A nanobody against 5-carboxymethyl-2-hydroxymuconate isomerase

The surface covered by this nanobody was a largely helical patch, rich in acidic side chains, on 5-carboxymethyl-2-hydroxymuconate isomerase from Alphaproteobacteria. Every structure and binding effect I describe was computed, and nothing was measured.

The target sequence: MPNVTIYAPESLLAQPDETYETFLGTCNALCVDLIRAEPDKVHVIFVATGRHAIGRPGYIEVKLRAGGHRTRELMGEFMDKLDAAFRTAFGADVRIRCFAYEGEHIFARN

The starting nanobody: QVQLVESGGGLVQAGGSLRLSCAASGSSLRFFNTGWYRQAPGKQRELVAAIFVLGRLKYADSVKGRFTLSRDNAKNTVYLQMNSLKPEDTAVYYCNVKAYFNYWGQGTQVTVSS

Predicted complex (target, then binder):
């Protein structure tokens, strides 16, 4: 963790490779520098959605380990910066949800 | 806090070569989009070359085939090999790291004489 999953329609994801590389660099920098993730634990993927949906065109779901430094204020800044990066890359509205879990409730295999 | 120290600039004749170095401390360069920019007097700063976190390289059209960007992760250093230099390559060259903040080096002067 953090696990960052970006859901968006295929039409919205039809962007040049450089747009993706810029967004991924920003997303990784937010994870490593702002919320202090271990670099090898950052996972970022895109999932193409169908064209029929209710709500904002984009959805970003972040699953992360809870920690004292990951306060409400810090996570707010994280989400604001992620929102801005998504709008720059894809030109669309996005819903963001971050789910923080206590370590004893995370079962993982690498 | 990322700190960037540039070196390798100088005066060179047209057709010559220089290698710029940007040594980073405070964070590992491999995790961030990194690149070189340049600014000539009276002009806007422009991208010269970049390496993205997934390893993709990008070059300005004006330097394609002449300049090569590389990264040494063990030394936490990015290089710009500049071959077949032209007078229009004369500029201050800046290293850039796109972490949470945009970090810039102090710049190193490259002057290409005809």
């Amino acid at each position: 963790m953090p696990n960052v999953t970006i859901y968006a329609p295929e039409s919205l994801l039809a962007q040049p490779d450089e747009t993706y590389e810029t967004f991924l660099g920003t997303c990784n920098a937010l994870c490593v520098d702002l919320i202090r993730a271990e670099p090898d634990k950052v996972h970022v993927i895109f999932v193409a959605t169908g064209r029929h949906a209710i709500g904002r065109p984009g959805y970003i779901e972040v699953k992360l380990r809870a920690g004292g430094h990951r306060t409400r204020e810090l996570m707010g800044e994280f989400m604001d910066k992620l929102d801005a990066a998504f709008r720059t890359a894809f030109g669309a509205d996005v819903r963001i949800r971050c789910f923080a879990y206590e370590g004893e409730h995370i079962f993982a295999r690498n | 806090q990322v700190q960037l120290v540039e070196s390798g600039g100088g005066l060179v004749q047209a057709g010559g070569s220089l290698r710029l170095s940007c040594a980073a401390s405070g964070s590992s360069l491999r995790f961030f989009n990194t690149g070189w920019y340049r600014q000539a007097p009276g002009k806007q700063r422009e991208l010269v070359a970049a390496i993205f976190v997934l390893g993709r390289l990008k070059y300005a059209d004006s330097v394609k085939g002449r300049f090569t960007l590389s990264r040494d992760n063990a030394k936490n250093t990015v290089y710009l090999q500049m071959n077949s230099l032209k007078p229009e390559d004369t500029a201050v060259y800046y290293c850039n790291v796109k972490a949470y903040f945009n970090y810039w080096g102090q710049g190193t002067q490259v002057t290409v004489s005809s």

Numbering runs sequentially along each chain and follows no antibody scheme. At the start, the binder's CDR2 loop lay by target E18 and E21, CDR1 reached from target E21 to P39, and CDR3 sat by target D33 and K81. Each mutant was made from the best design so far, which I call the parent, and compared with it.

1. We begin in CDR2 with F52->Y, where the phenylalanine had rested against target E18 and E21. This mutant was a far poorer predicted binder, and the parent stayed. It could not be placed reliably on the target, so there were no contacts to explain why one added hydroxyl cost so much.

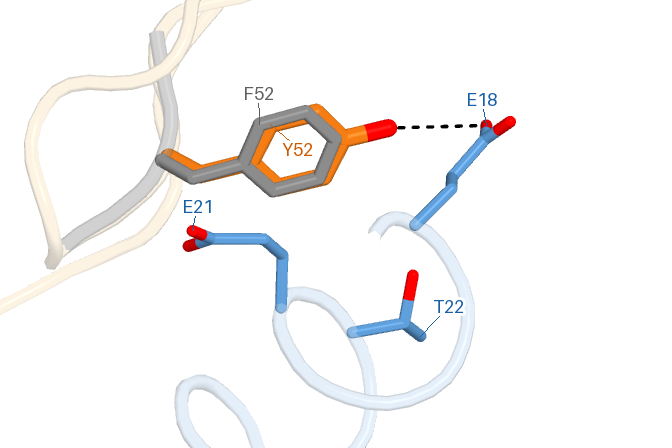
F52->Y near target E18, E21 and T22, with the old side chain gray, the new one orange and target residues blue, as in all the close-ups. In every panel, a dashed line is a polar contact in that particular model; the text goes by what most predictions agree on, which may be fewer bonds.

2. F52->Y appeared again, now with S28->E and F31->S in CDR1. Binder S28 had no lasting contact, while F31 lay against target P39 and hydrogen-bonded through its backbone to target N28. The mutant scored above the parent, and all three substitutions were carried forward. S31 kept the backbone bond but left P39, E28 stayed out of contact, and Y52 hydrogen-bonded to target E18 while resting on E21. No single substitution can take the credit, but the effect of tyrosine evidently depended on its company.

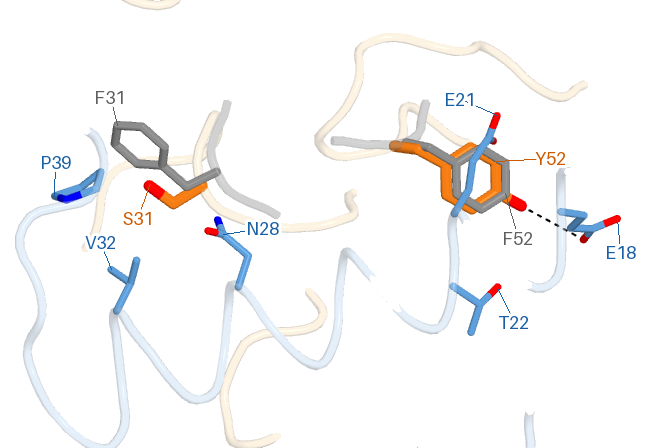
F52->Y and F31->S with target E18, E21, T22, N28, V32 and P39.

3. Staying in CDR2, L54->S replaced a leucine that only grazed target L24 in this parent. The substitution was predicted to be helpful and was kept. Serine hydrogen-bonded to target E21, although binder Y52 lost its bond to E18 and binder Y100 stopped packing against target E77. A small hydroxyl probably suited this acidic neighborhood better than a hydrophobic group with little to lean on.

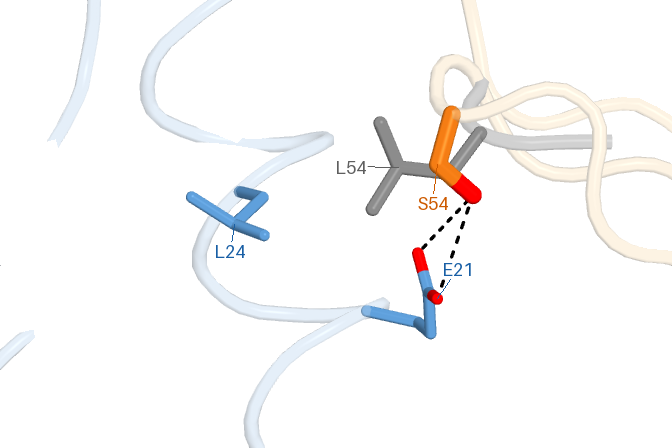
L54->S beside target E21 and L24.

4. S31->Q, Y52->K and Y100->I changed all three loops at once. S31 had its backbone bond to target N28, and Y52 lay on E21. Y100 touched target L30, D33, L34 and K81, with a hydrogen bond to E77 and a backbone bond to D33. The combination was expected to reduce affinity sharply and was dropped. No dependable binding position emerged, and the blame cannot be divided. Putting a lysine near the glutamates was clearly no guarantee of success.

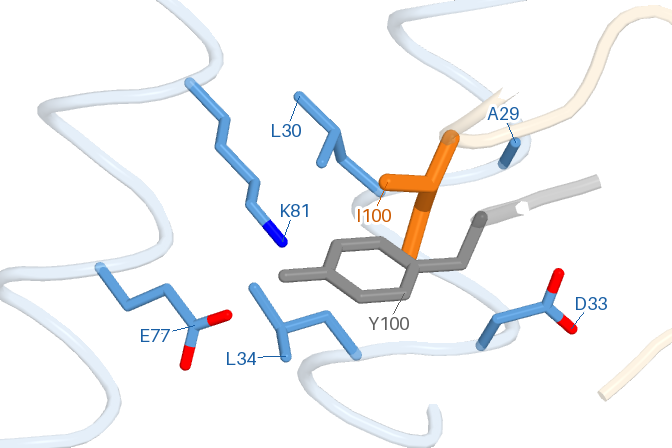
Y100->I among target A29, L30, D33, L34, E77 and K81.

5. In CDR1, R30->H replaced an arginine that formed a salt bridge with target D40. The change was predicted to be harmless, with no real gain, so the parent kept arginine. Histidine, shorter and mostly uncharged, made no persistent contact. I infer that the bridge contributed little, as is common for charge pairs exposed to water.

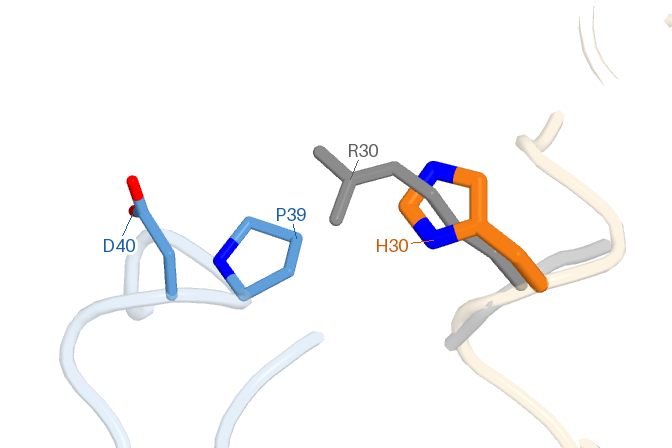
R30->H near target P39 and D40.

6. Over in CDR3, A99->H enlarged a residue that just brushed target A29 and D33. This mutant scored far below the parent and was set aside. Yet histidine both packed against D33 and hydrogen-bonded to it, so the contacts alone did not explain the loss. Perhaps the ring was too bulky for the loop to sit comfortably.

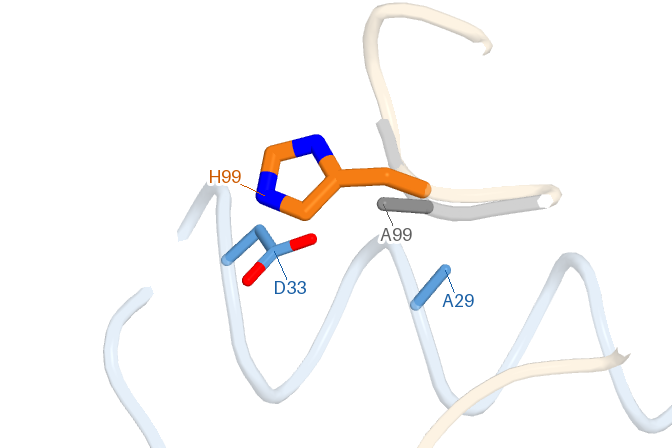
A99->H beside target A29 and D33.

7. Next door, Y100->L replaced the tyrosine that touched target L30, D33, L34 and K81 and hydrogen-bonded to E77 and D33. The result was a better predicted binder, which became the parent. Leucine kept the backbone bond to D33 and packed against D33 and L34, giving up the other contacts. A compact hydrophobic group may have fitted this spot more easily, and the tyrosine's long reach was apparently dispensable.

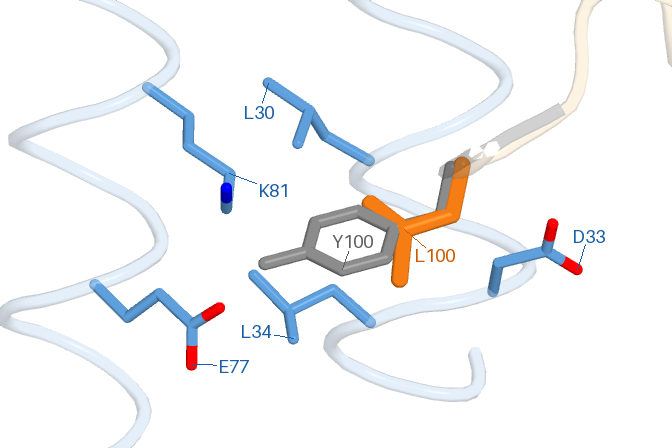
Y100->L among target L30, D33, L34, E77 and K81.

8. N33->Q added one methylene to a CDR1 residue that hydrogen-bonded to the backbone of target E21. It was predicted to be very harmful, and asparagine stayed. Glutamine held no steady contact, and a new touch between binder F32 and target V32 did not compensate. A backbone partner has little freedom to move, so the same amide on a longer arm probably missed it.

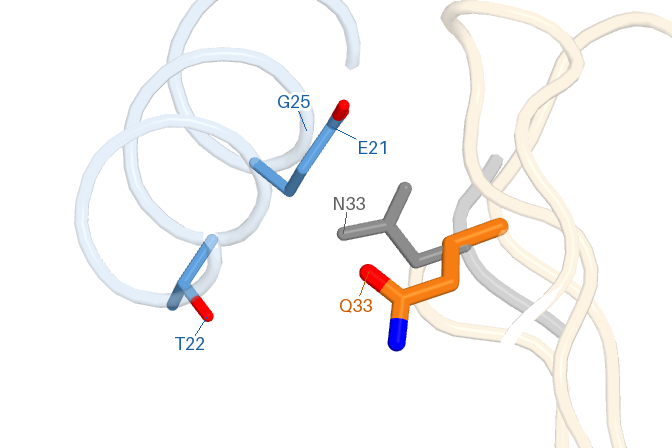
N33->Q near target E21, T22 and G25.

9. Y52->F, V53->F and A99->S came together. In the parent, Y52 lay on target E21, V53 lay on target N28, and A99 lightly met A29 and D33. The mutant was a much poorer predicted binder and was discarded. Its placement on the target was too uncertain to read. A large ring at binder position 53 might have crowded the helix, but that substitution was never tested alone.

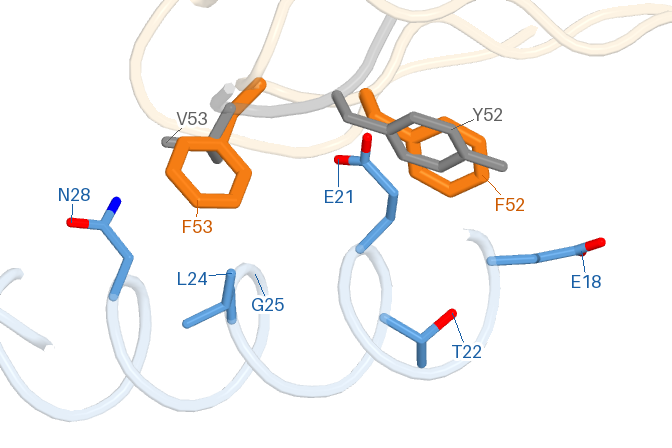
V53->F and Y52->F with target E18, E21, T22, L24, G25 and N28.

10. Another trio joined Y52->F with S54->L and A99->G. The old residues had, respectively, packed against target E21, hydrogen-bonded to it, and skimmed A29 and D33. This set scored below the parent and was not kept. F52 lay on E18 and E21, G99 still skimmed the same pair, and binder V53 gained contact with target G25. L54 merely grazed L24, with no bond to E21. Undoing the helpful serine was a plausible cause, though the other substitutions may have contributed.

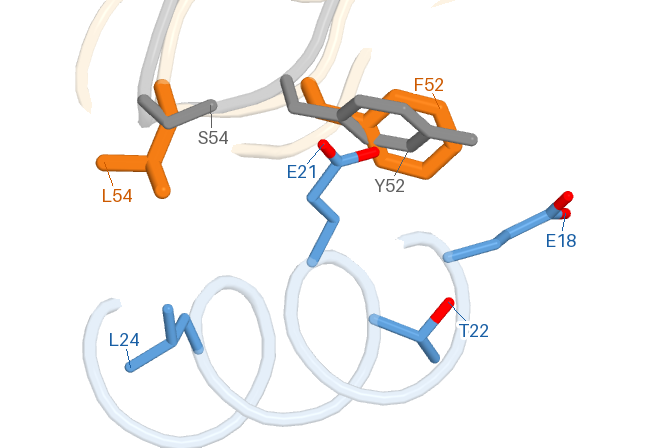
Y52->F and S54->L with target E18, E21, T22 and L24.

11. In CDR3, F101->E exchanged an aromatic residue with no regular target contact for an acid. Predicted affinity was essentially unchanged, and the parent stood. Glutamate also stayed clear of the target, which probably explains why such a drastic chemical change mattered so little.

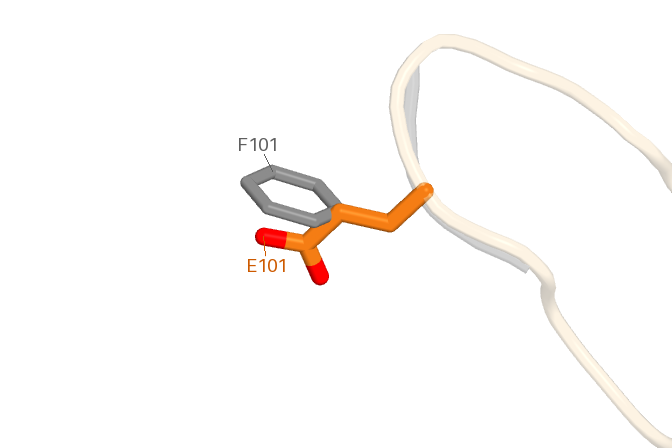
F101->E, with no target residue close enough to be drawn.

12. Back in CDR1, F32->Y added a hydroxyl to a ring that rested on target A29 and D33. This was expected to enhance affinity, and the mutant became the parent. Tyrosine preserved both packing contacts and added a hydrogen bond to D33. The ring seems to have been well placed already to present a donor to that carboxylate.

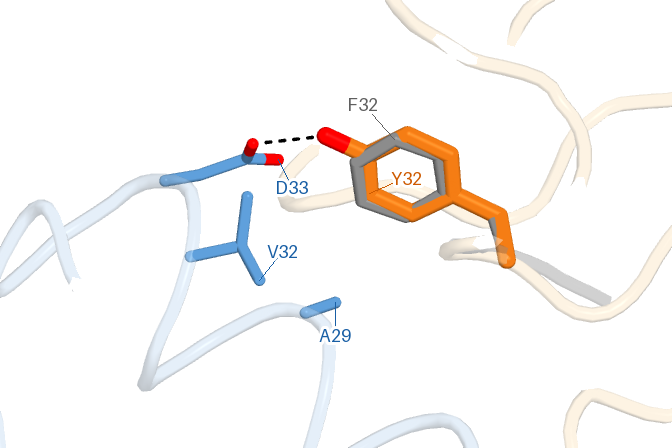
F32->Y with target A29, V32 and D33.

13. Y52->N put a small amide in place of the CDR2 ring lying on target E21. The mutant scored far below the parent, so tyrosine remained. No convincing complex was modelled. Losing the ring's broad surface may have mattered, but there were no contacts to confirm it.

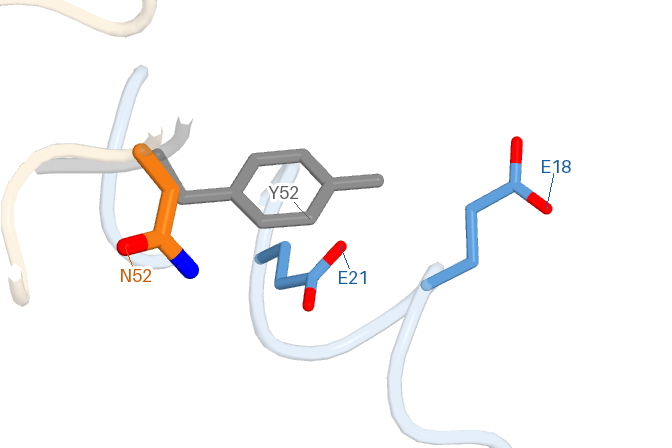
Y52->N near target E18 and E21.

14. With Y32->V, a short branched side chain replaced the ring that covered target A29 and D33 and bonded to the latter. A large drop in affinity was predicted, and the substitution was rejected. Valine hardly reached either residue, and binder L100 lost its backbone bond to D33. New packing of binder S31 on target V32, and of L100 on target L30 and L34, did not make up for this. The ring probably helped seat both CDR1 and CDR3 around D33.

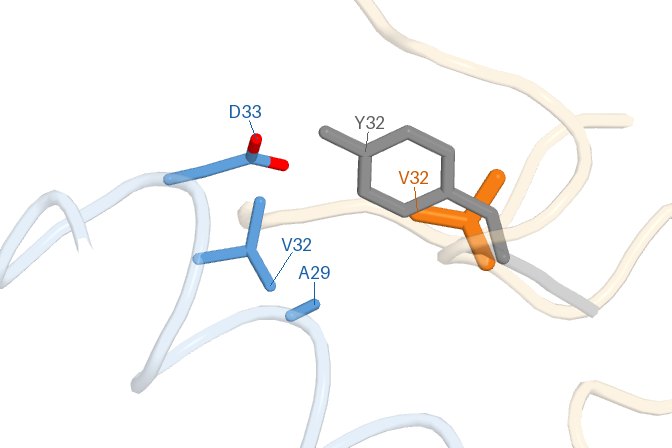
Y32->V with target A29, V32 and D33.

15. Y52->S kept a hydroxyl but removed the ring that lay on target E21. This was a poorer predicted binder, and the parent was retained. Serine touched E21 and even hydrogen-bonded to it. However, binder V53 shifted from target N28 to L24 and G25, and binder K58 no longer packed against E18. The ring may have held CDR2 in a position that a new hydrogen bond could not secure.

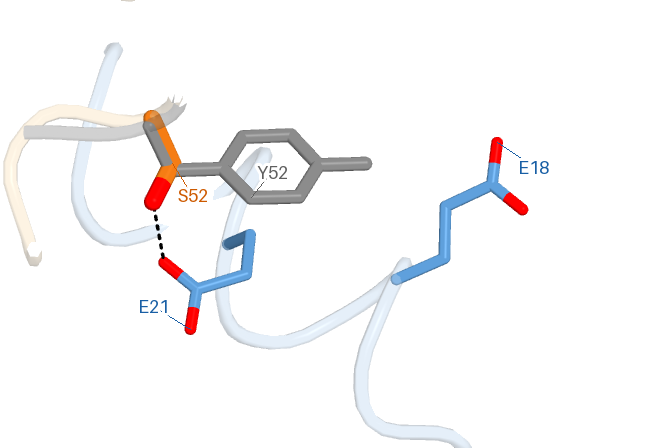
Y52->S near target E18 and E21.

16. Y52->F, this time alone, removed just the hydroxyl from the ring resting on target E21. The mutant scored about level with the parent, which was kept. Phenylalanine lay on E21 as tyrosine had. In this background, then, the ring appeared to be what counted, although this left the poor showing of tyrosine in mutant 1 unexplained.

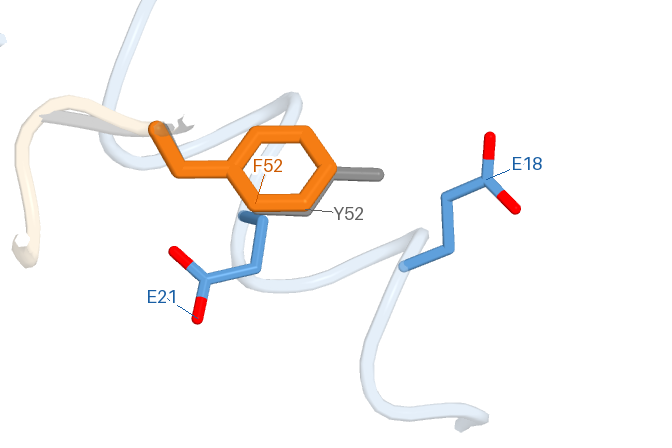
Y52->F near target E18 and E21.

The best design overall was mutant 12, carrying S28->E, F31->S, F32->Y, F52->Y, L54->S and Y100->L. It was a far better predicted binder than the starting nanobody, and its interface was modelled with confidence.

Its sequence: QVQLVESGGGLVQAGGSLRLSCAASGSELRSYNTGWYRQAPGKQRELVAAIYVSGRLKYADSVKGRFTLSRDNAKNTVYLQMNSLKPEDTAVYYCNVKALFNYWGQGTQVTVSS

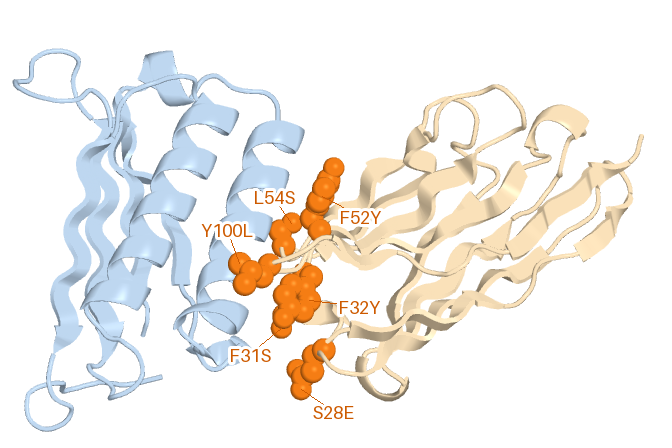
The whole final complex, with the target pale blue, the binder pale orange and side chains that differ from the start as orange spheres.

So what did this target want from a binder? The predictions favored a grip on two acidic sites. At target D33, they favored tyrosine at binder position 32, for packing plus a hydrogen bond, and leucine at 100, with its backbone bonded to the same aspartate. At target E21, they favored asparagine at binder position 33 to reach the backbone, an aromatic ring at 52, and serine at 54 to supply a hydrogen bond.

Binder R56 and K58 formed salt bridges with target E21 and E18, while binder S31 and V53 met target N28, but none of these was varied alone. Binder positions 30 and 101 each tolerated the one substitution tried.

The predictions argued against shrinking the rings at binder positions 32 and 52, lengthening the side chain at 33, or replacing the small alanine at 99 with histidine. They favored added hydrogen bonds where the surrounding fit was preserved, since a new bond alone did not ensure a better predicted binder.